Review of a nanobody interface with a VapC family toxin

The surface this nanobody covers on its target, a type II toxin-antitoxin system VapC family toxin from Nocardioides albidus, combines a largely nonpolar helical patch edged by basic residues, an arginine-bearing loop and a cluster of acidic side chains. None of these binders has been made or assayed, so every structure and outcome here is a computed prediction.

The target sequence: MTALHLDTHVVVWLYIERHDKIPPDTRARISREPVRHSPIVRLELAYLQEIGRLTDSPDQVLGELDSALGLTETTHPFGHVVDKAAHPILGQPWFTRDPFDRLIVATALAEKSLLVTGDARIREHLPDHTIWD

The starting nanobody: QVQLQESGGGLVQAGGSLRLSCAASGSSLTMINWDWDRQAPGKQRELVATITGDGITNYADSVKGRFTISRDNAKNTVYLQMNSLKPEDTAVYYCNAETTYKGRTLLDYWGQGTQVTVSS

The two are predicted to dock like this:
């Protein structure tokens, strides 16, 4: 069974209860379908805490969302994810140079899952592999 | 959940001064960039002043030299010192706070506004 993969900003918005930032149909799917995240999302949460943007730890954020939504970190082999991020995406040059964005996208693709993201650039380039509405 | 509370508005004579405050509370996120906007009756909302995380300020031409934006990071608070007030400054003043990540707004909030009335 494929899961929805949550981008970092979606995890943050769910945690701080800014549900208005997420389209209603997307919120409904998050509530009823299996949800996962890349280990890179955990790294970005740690970075946000390190630079003072987020006051709570990744363990607090992800632990609360596991309890509320069953959000879990993928166990997909990370080497495979890195290989996908290191090569053209679906036969096309990458549309971003941000290695964290590449790894988050590659994780969802490696698991044949949809990425839940509000990022317009990702959605524009991967309309069949993302949801936002 | 983050709440922004403006304070310091009121009635003041032309030529007088007021100091507005806006404090963010209840946040798991730290606000980095702050704006003050205003809206006079029957007018469109306009940007008055901005202050970025690096402390860079910008002002609308109509308030330059009279208004000063500042902040206190320890109190998660932004201020607007308004001097030499004119009847044209009469408006509801709103604060906005945001936090960013990788050059993009991660989150933003608006206050409910505080009334400033300048009598002649």
């Amino acid at each position: 069974m494929t899961a929805l993969h949550l981008d970092t900003h979606v995890v943050v918005w769910l945690y701080i209860e800014r549900h208005d930032k997420i389209p209603p149909d997307t919120r409904a799917r998050i509530s009823r379908e299996p949800v996962r995240h890349s280990p890179i999302v955990r790294l970005e949460l740690a970075y946000l805490q390190e630079i003072g943007r987020l006051t709570d730890s990744p363990d607090q954020v992800l632990g609360e969302l596991d309890s509320a939504l069953g959000l879990t970190e993928t166990t997909h082999p990370f080497g495979h994810v890195v290989d996908k991020a290191a090569h053209p995406i679906l036969g096309q040059p990458w549309f971003t140079r941000d290695p964290f964005d590449r790894l988050i996208v590659a994780t969802a693709l490696a698991e044949k899952s949809l990425l839940v993201t509000g990022d317009a650039r990702i959605r524009e380039h991967l309309p069949d592999h993302t949801i936002w509405d | 959940q983050v709440q922004l509370q403006e304070s310091g508005g009121g009635l003041v004579q032309a030529g007088g001064s007021l100091r507005l405050s806006c404090a963010a509370s209840g946040s798991s996120l730290t606000m980095i960039n702050w704006d003050w906007d205003r809206q006079a009756p029957g007018k469109q909302r306009e940007l008055v002043a901005t202050i970025t995380g690096d402390g860079i300020t910008n002002y609308a031409d109509s308030v330059k030299g009279r208004f000063t934006i500042s902040r206190d990071n320890a109190k998660n608070t932004v201020y607007l010192q308004m001097n030499s007030l004119k009847p044209e400054d009469t408006a509801v003043y709103y604060c906005n706070a945001e936090t960013t990540y990788k050059g993009r707004t991660l989150l933003d909030y608006w206050g409910q506004g505080t009334q400033v009335t300048v009598s002649s």

Numbering runs sequentially along each chain and follows no antibody scheme. At the start, the binder's CDR1 lies along the target loop from G52 to D56. CDR3 reaches the target's acidic E44, D98 and D101 and crosses the helical patch around H9, W13 and I16. Each design is built on the best one so far, called the incumbent, and is judged against it.

The first design combines Y101L and D108G in CDR3. Y101 hydrogen-bonds to the target's E44 and rests against E44, Y47 and L48, while D108 has a backbone hydrogen bond to the target's R18 and a salt bridge with K21. The result is a far poorer predicted binder, with no reliable placement on the target. Removing polar anchors at two sites is a plausible cause, but the share of each swap is unknown.

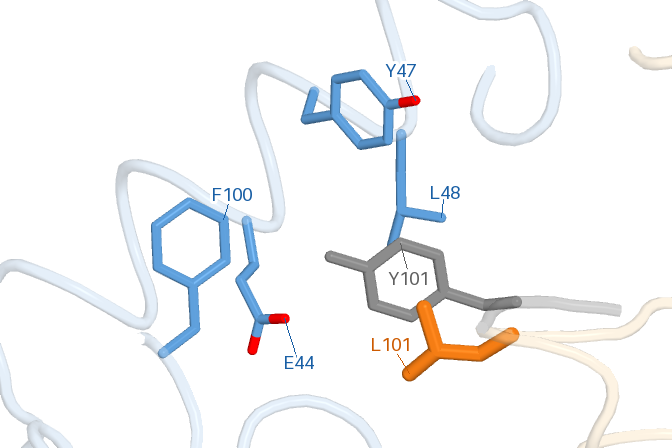
Y101L is laid onto the earlier design's pose, with the old side chain gray, the new one orange and target residues E44, Y47, L48 and F100 blue. In every panel, a dashed line is a polar contact in that particular model; the description keeps to bonds found in a majority of the models.

I32Y in CDR1 comes paired with T99N in CDR3. I32 leans on the target's R53, which T99 only grazes. The modelled interaction gets much weaker, and no trustworthy bound arrangement emerges. Added bulk or polarity beside the arginine could be responsible.

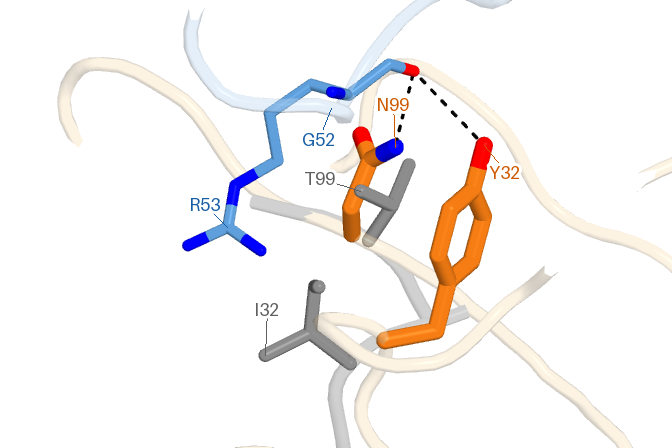
I32Y and T99N are shown beside the target's G52 and R53.

T30I changes a CDR1 threonine that hydrogen-bonds to the backbone of the target's G52 and shares a main-chain hydrogen bond with R53. The swap is expected to help, and this design becomes the incumbent. Isoleucine keeps the main-chain bond and settles against the target's G52 and T55. Nonpolar contact with the loop appears to be worth more than the hydroxyl's hydrogen bond, which has to compete with water.

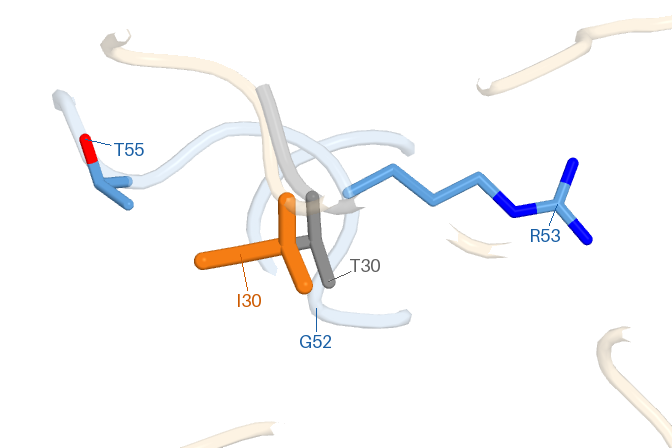
T30I is shown with the target's G52, R53 and T55.

The next design makes two CDR1 swaps, I30S and I32Y. I30 lies against the target's G52 and T55, and I32 against R53. Together they are predicted to destabilize the complex. The pose is too uncertain to read contacts from. Serine would offer less packing surface than isoleucine, though the tyrosine may also contribute.

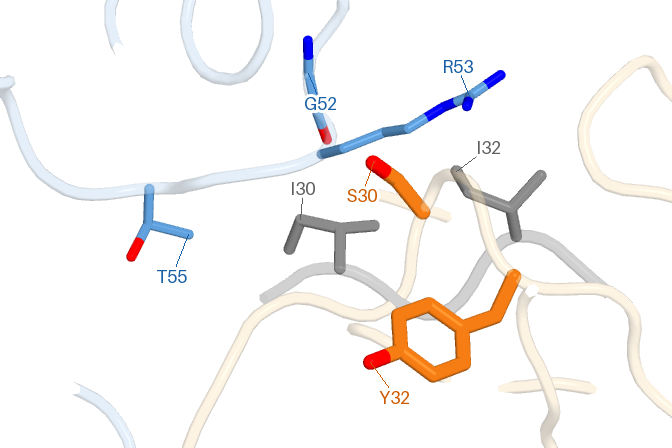
I30S and I32Y are laid onto the earlier design's pose near the target's G52, R53 and T55.

T100S removes a methyl group from a CDR3 residue that hydrogen-bonds through its backbone to the target's R53. This is predicted to be harmless but no improvement, so threonine stays. Serine makes the same bond, which suggests that the methyl matters little.

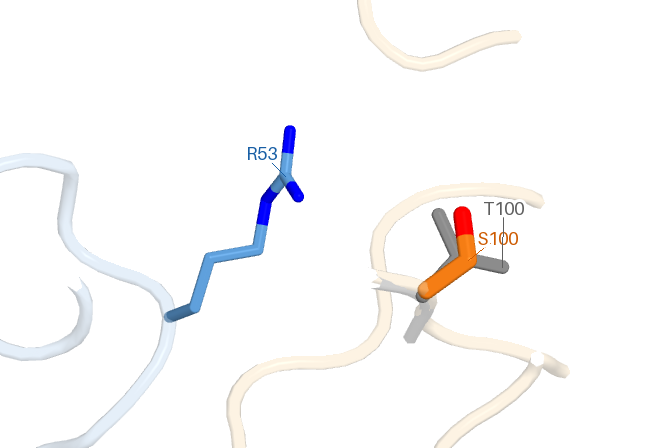
T100S appears next to the target's R53.

L106S replaces a CDR3 leucine that sits against the target's H9 and L48 and has a backbone hydrogen bond to W13. The design is a much poorer predicted binder and cannot be placed with confidence. Serine is probably too small and polar to cover the surface that leucine buries.

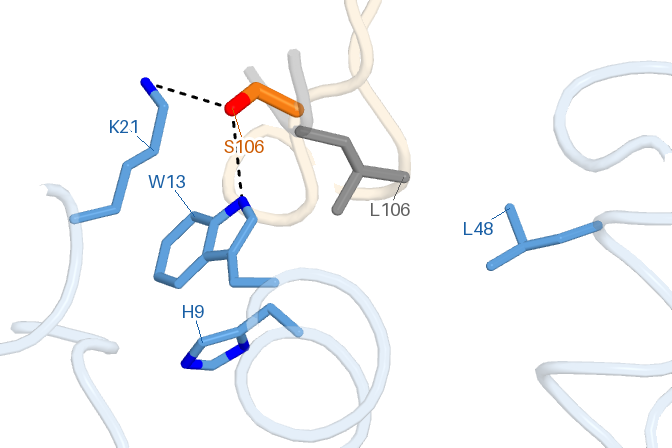
L106S is shown among the target's H9, W13, K21 and L48.

I30Q exchanges the isoleucine that touches the target's G52 and T55 for a longer, polar side chain. The modelled interaction gets weaker. Glutamine retains the main-chain bond to the target's R53 and shifts its packing onto that residue, while the binder's L107 picks up contact with the target's K21. Neither seems to repay the lost fit against G52 and T55.

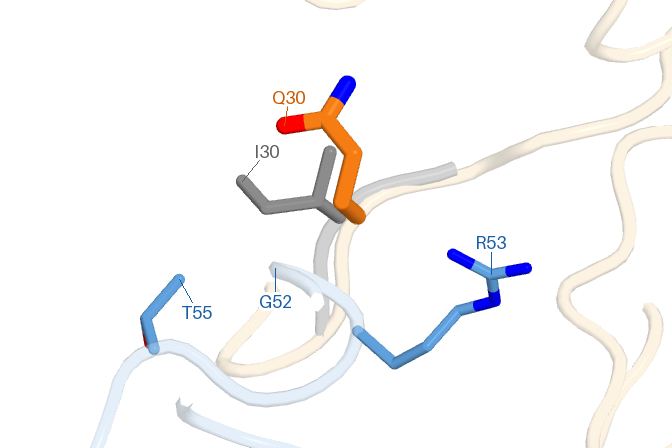
I30Q is drawn with the target's G52, R53 and T55.

K102E reverses the charge of the CDR3 lysine that forms salt bridges with the target's E44, D98 and D101. It is predicted to be very harmful, leaving no dependable pose. The likely reason is electrostatic, since a carboxylate would be repelled by the same acidic cluster that attracts lysine.

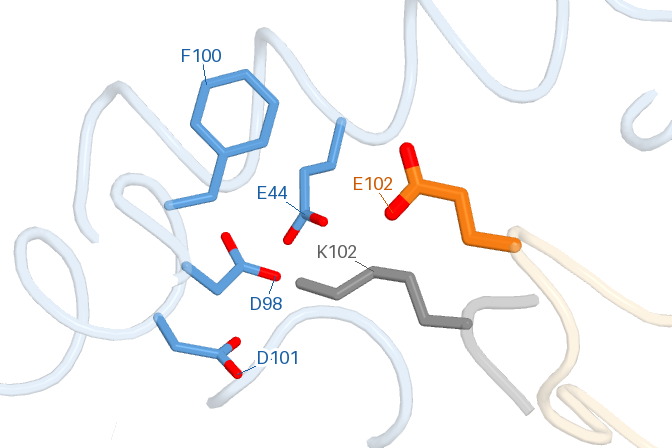
K102E is shown with the target's E44, D98, F100 and D101.

Another design joins I32Y with L107G. I32 contacts the target's R53, and L107 in CDR3 rests on the target's I16 and R18. The pair is expected to hurt. Tyrosine finds no lasting contact, and glycine only brushes the leucine's former partners. CDR1 also rearranges: the main-chain bond with the target's T55 passes from the binder's S28 to L29, S28 loses its bond to the target's D56, and L29 moves from the target's L54 to Y15. Lost packing at either edited site could account for the result.

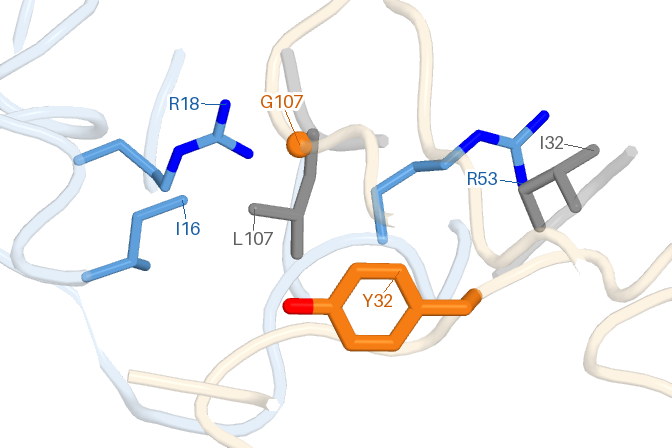
L107G and I32Y appear with the target's I16, R18 and R53.

L106M puts a flexible, nonpolar side chain in place of the leucine against the target's H9 and L48. Predicted binding is about the same, and the incumbent stands. Methionine preserves those contacts and the backbone bond to the target's W13, and also reaches V12, while the binder's L107 gains contact with the target's K21. A hydrophobic residue of similar size apparently does the same job.

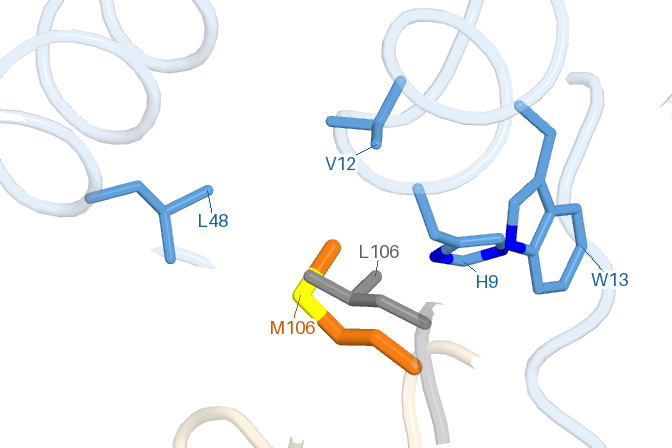
L106M is shown among the target's H9, V12, W13 and L48.

R104L alters a CDR3 arginine that lies against the target's H9 and D119 and forms a salt bridge with the latter. The modelled interaction is essentially unchanged, and the swap is not kept. Leucine touches only H9, so the salt bridge seems to bring little net benefit, perhaps because pairing the charges costs them their hydration.

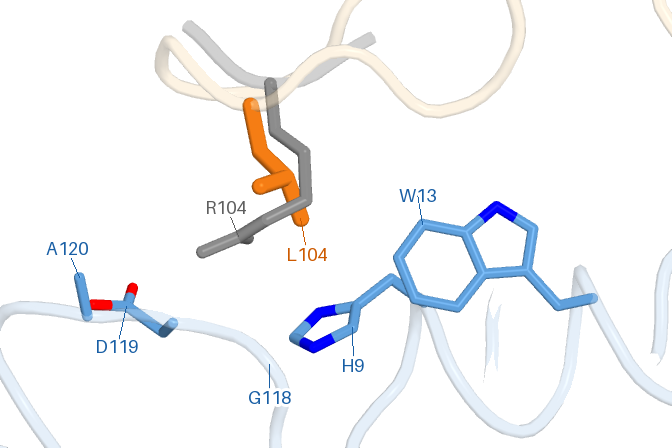
R104L is drawn near the target's H9, W13 and D119.

L106Q introduces an amide where leucine meets the target's H9 and L48. It is predicted to destabilize the complex severely, and the binder has no well-defined position. Glutamine is close in size to the tolerated methionine, which points to polarity as the problem and agrees with the serine result.

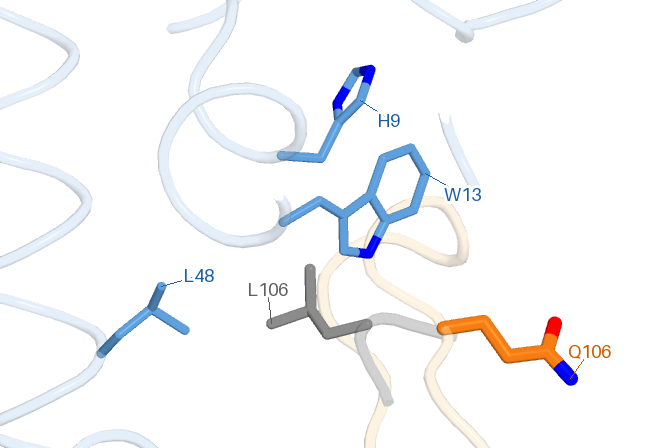
L106Q appears beside the target's H9, W13 and L48.

R104I again replaces the arginine that touches the target's H9 and pairs with D119. This design is a better predicted binder and takes over as the incumbent. Isoleucine gives up the salt bridge but stays against H9 and D119 and adds the target's W13. Since leucine brings no gain here, shape probably matters as well as hydrophobicity, with branching near the backbone presenting carbon to the tryptophan.

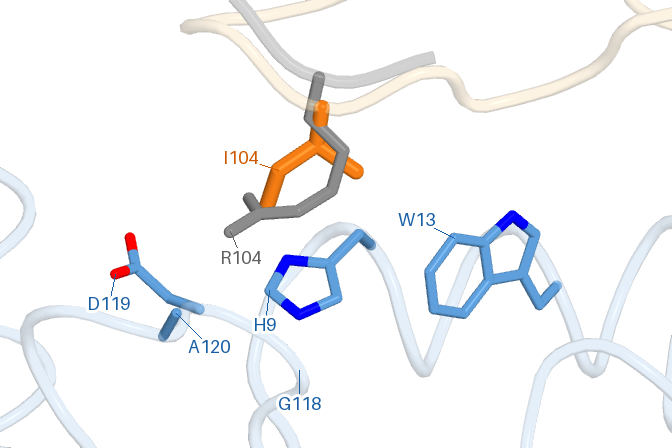
R104I is drawn near the target's H9, W13 and D119.

T99V trades a hydroxyl for a methyl on a threonine that, in the incumbent, rests against the target's R53. The modelled interaction gets stronger, and the swap is carried forward. Valine has the same partner, so the contacts alone do not explain the gain. A fully nonpolar group of the same shape may better suit the hydrocarbon stretch of the arginine.

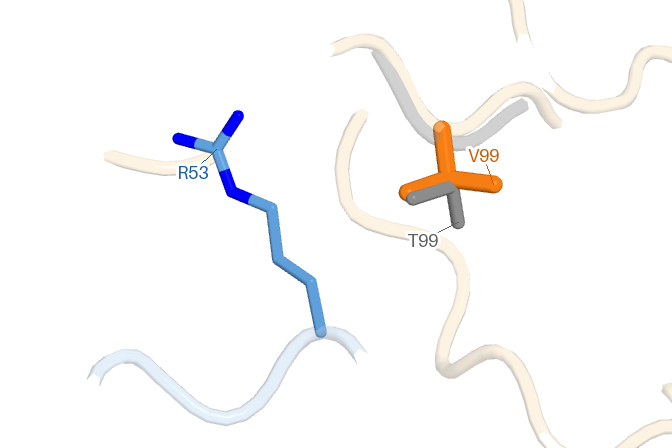
T99V is shown next to the target's R53.

I32D places a negative charge where isoleucine leans on the target's R53. It is expected to hurt badly. Aspartate does form a salt bridge with R53, and elsewhere the binder's I30 gains contact with the target's G52 while L107 loses the target's R18. The ion pair probably cannot make up for lost nonpolar packing and the cost of partly burying a carboxylate.

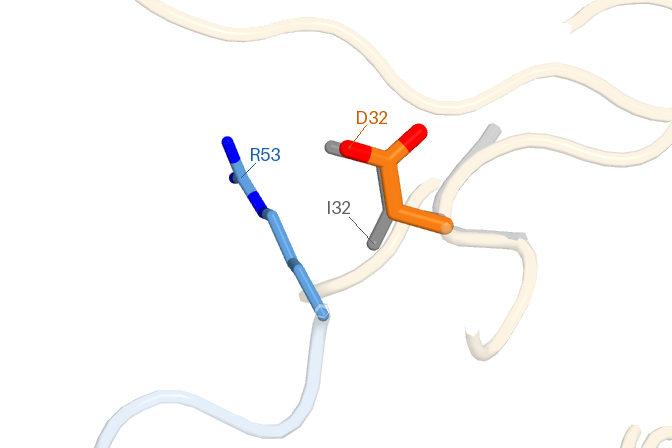
I32D is shown next to the target's R53.

I32R puts a positive charge in place of the same isoleucine beside the target's R53. The swap is predicted to be harmful. The new arginine still lies against R53, but the two like charges are close and presumably repel. With both charges disfavored, this position seems to call for a nonpolar side chain.

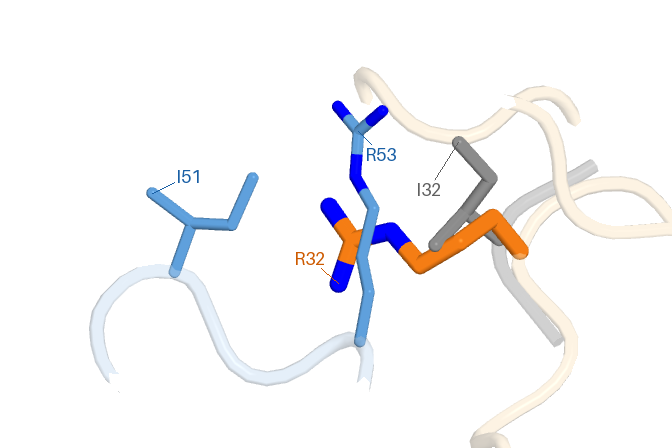
I32R appears with the target's I51 and R53.

V99W sets a large aromatic group where valine contacts the target's R53. The design is a far poorer predicted binder. Tryptophan spreads over the target's L48, I51 and R53, and the binder's T105, L106 and D108 gain contacts with the target's K21, W13 and R18, respectively. However, the binder's S28 loses its hydrogen bonds to the target's T55 and D56. The bulky ring may pry CDR1 from the loop, at a cost the new contacts do not cover.

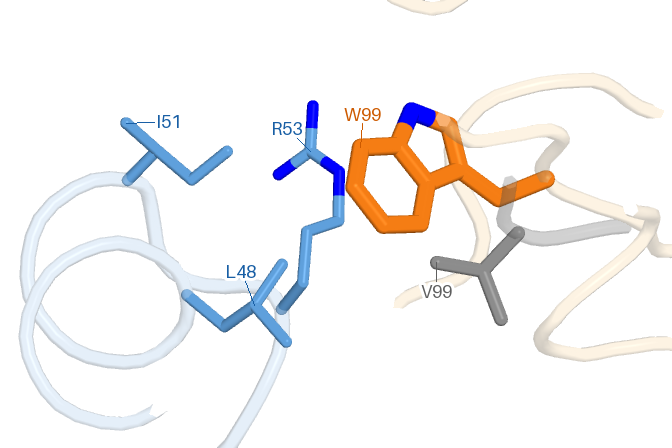
V99W is drawn with the target's L48, I51 and R53.

T105I and L107G come together in CDR3. T105 only skims the target's W13 and K21, while L107 rests on the target's I16 and R18. The pair is predicted to stabilize the complex, and both swaps are kept. I105 makes a backbone hydrogen bond to W13, and G107 has only faint contact with R18. The binder's D108 gains a backbone hydrogen bond and a salt bridge to R18, and L106 gains contact with the target's L48. In exchange, the binder's L29 leaves the target's V12 and L54, and its Y109 loses a hydrogen bond to R18. Glycine may let CDR3 settle differently, or isoleucine may favor a better backbone shape, but neither swap is examined alone.

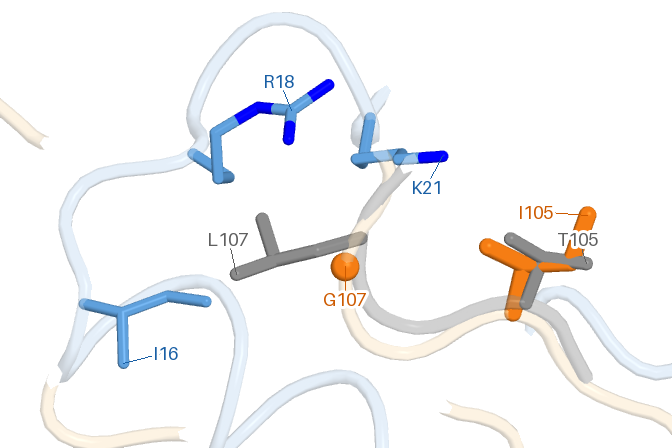
L107G and T105I are shown with the target's I16, R18 and K21.

That design is the best overall, carrying T30I, T99V, R104I, T105I and L107G. It is a far better predicted binder than the starting nanobody, and its interface is modelled with confidence.

Its sequence: QVQLQESGGGLVQAGGSLRLSCAASGSSLIMINWDWDRQAPGKQRELVATITGDGITNYADSVKGRFTISRDNAKNTVYLQMNSLKPEDTAVYYCNAEVTYKGIILGDYWGQGTQVTVSS

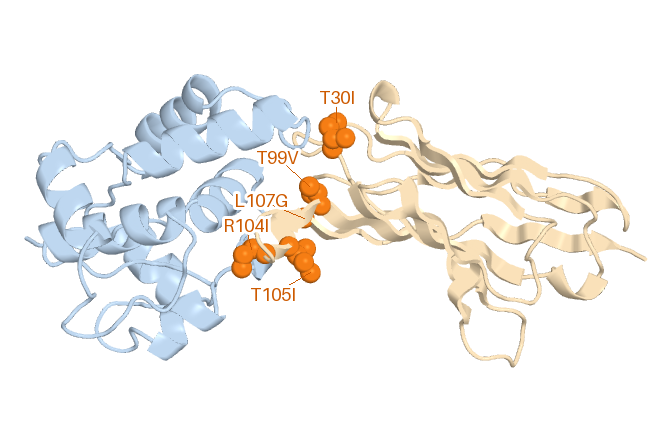
The whole final complex is shown with the target pale blue, the binder pale orange and the side chains that differ from the start as orange spheres.

Along the target's G52 to D56 loop, the predictions favor backbone hydrogen bonds from binder positions 28, 30 and 100, supported by compact, branched, nonpolar side chains: isoleucine at 30 and 32 and valine at 99. Although the target's R53 invites a salt bridge, either charge at binder position 32 is disfavored, as is tryptophan at 99. Tyrosine at 32 appears only in poorer predicted binders, though always alongside another swap.

Over the target's H9, W13 and L48, the predictions favor isoleucine at binder position 104 and leucine or methionine at 106, where polar side chains should be avoided. The binder's I105 and G107 are supported only as a pair. Its Y101 and D108, which hold the target's E44 and the basic R18 and K21, are worth keeping, though the evidence comes from replacing both at once. The clearest predicted need for charge is at binder position 102, where lysine meets the target's E44, D98 and D101 and an acidic residue should be avoided.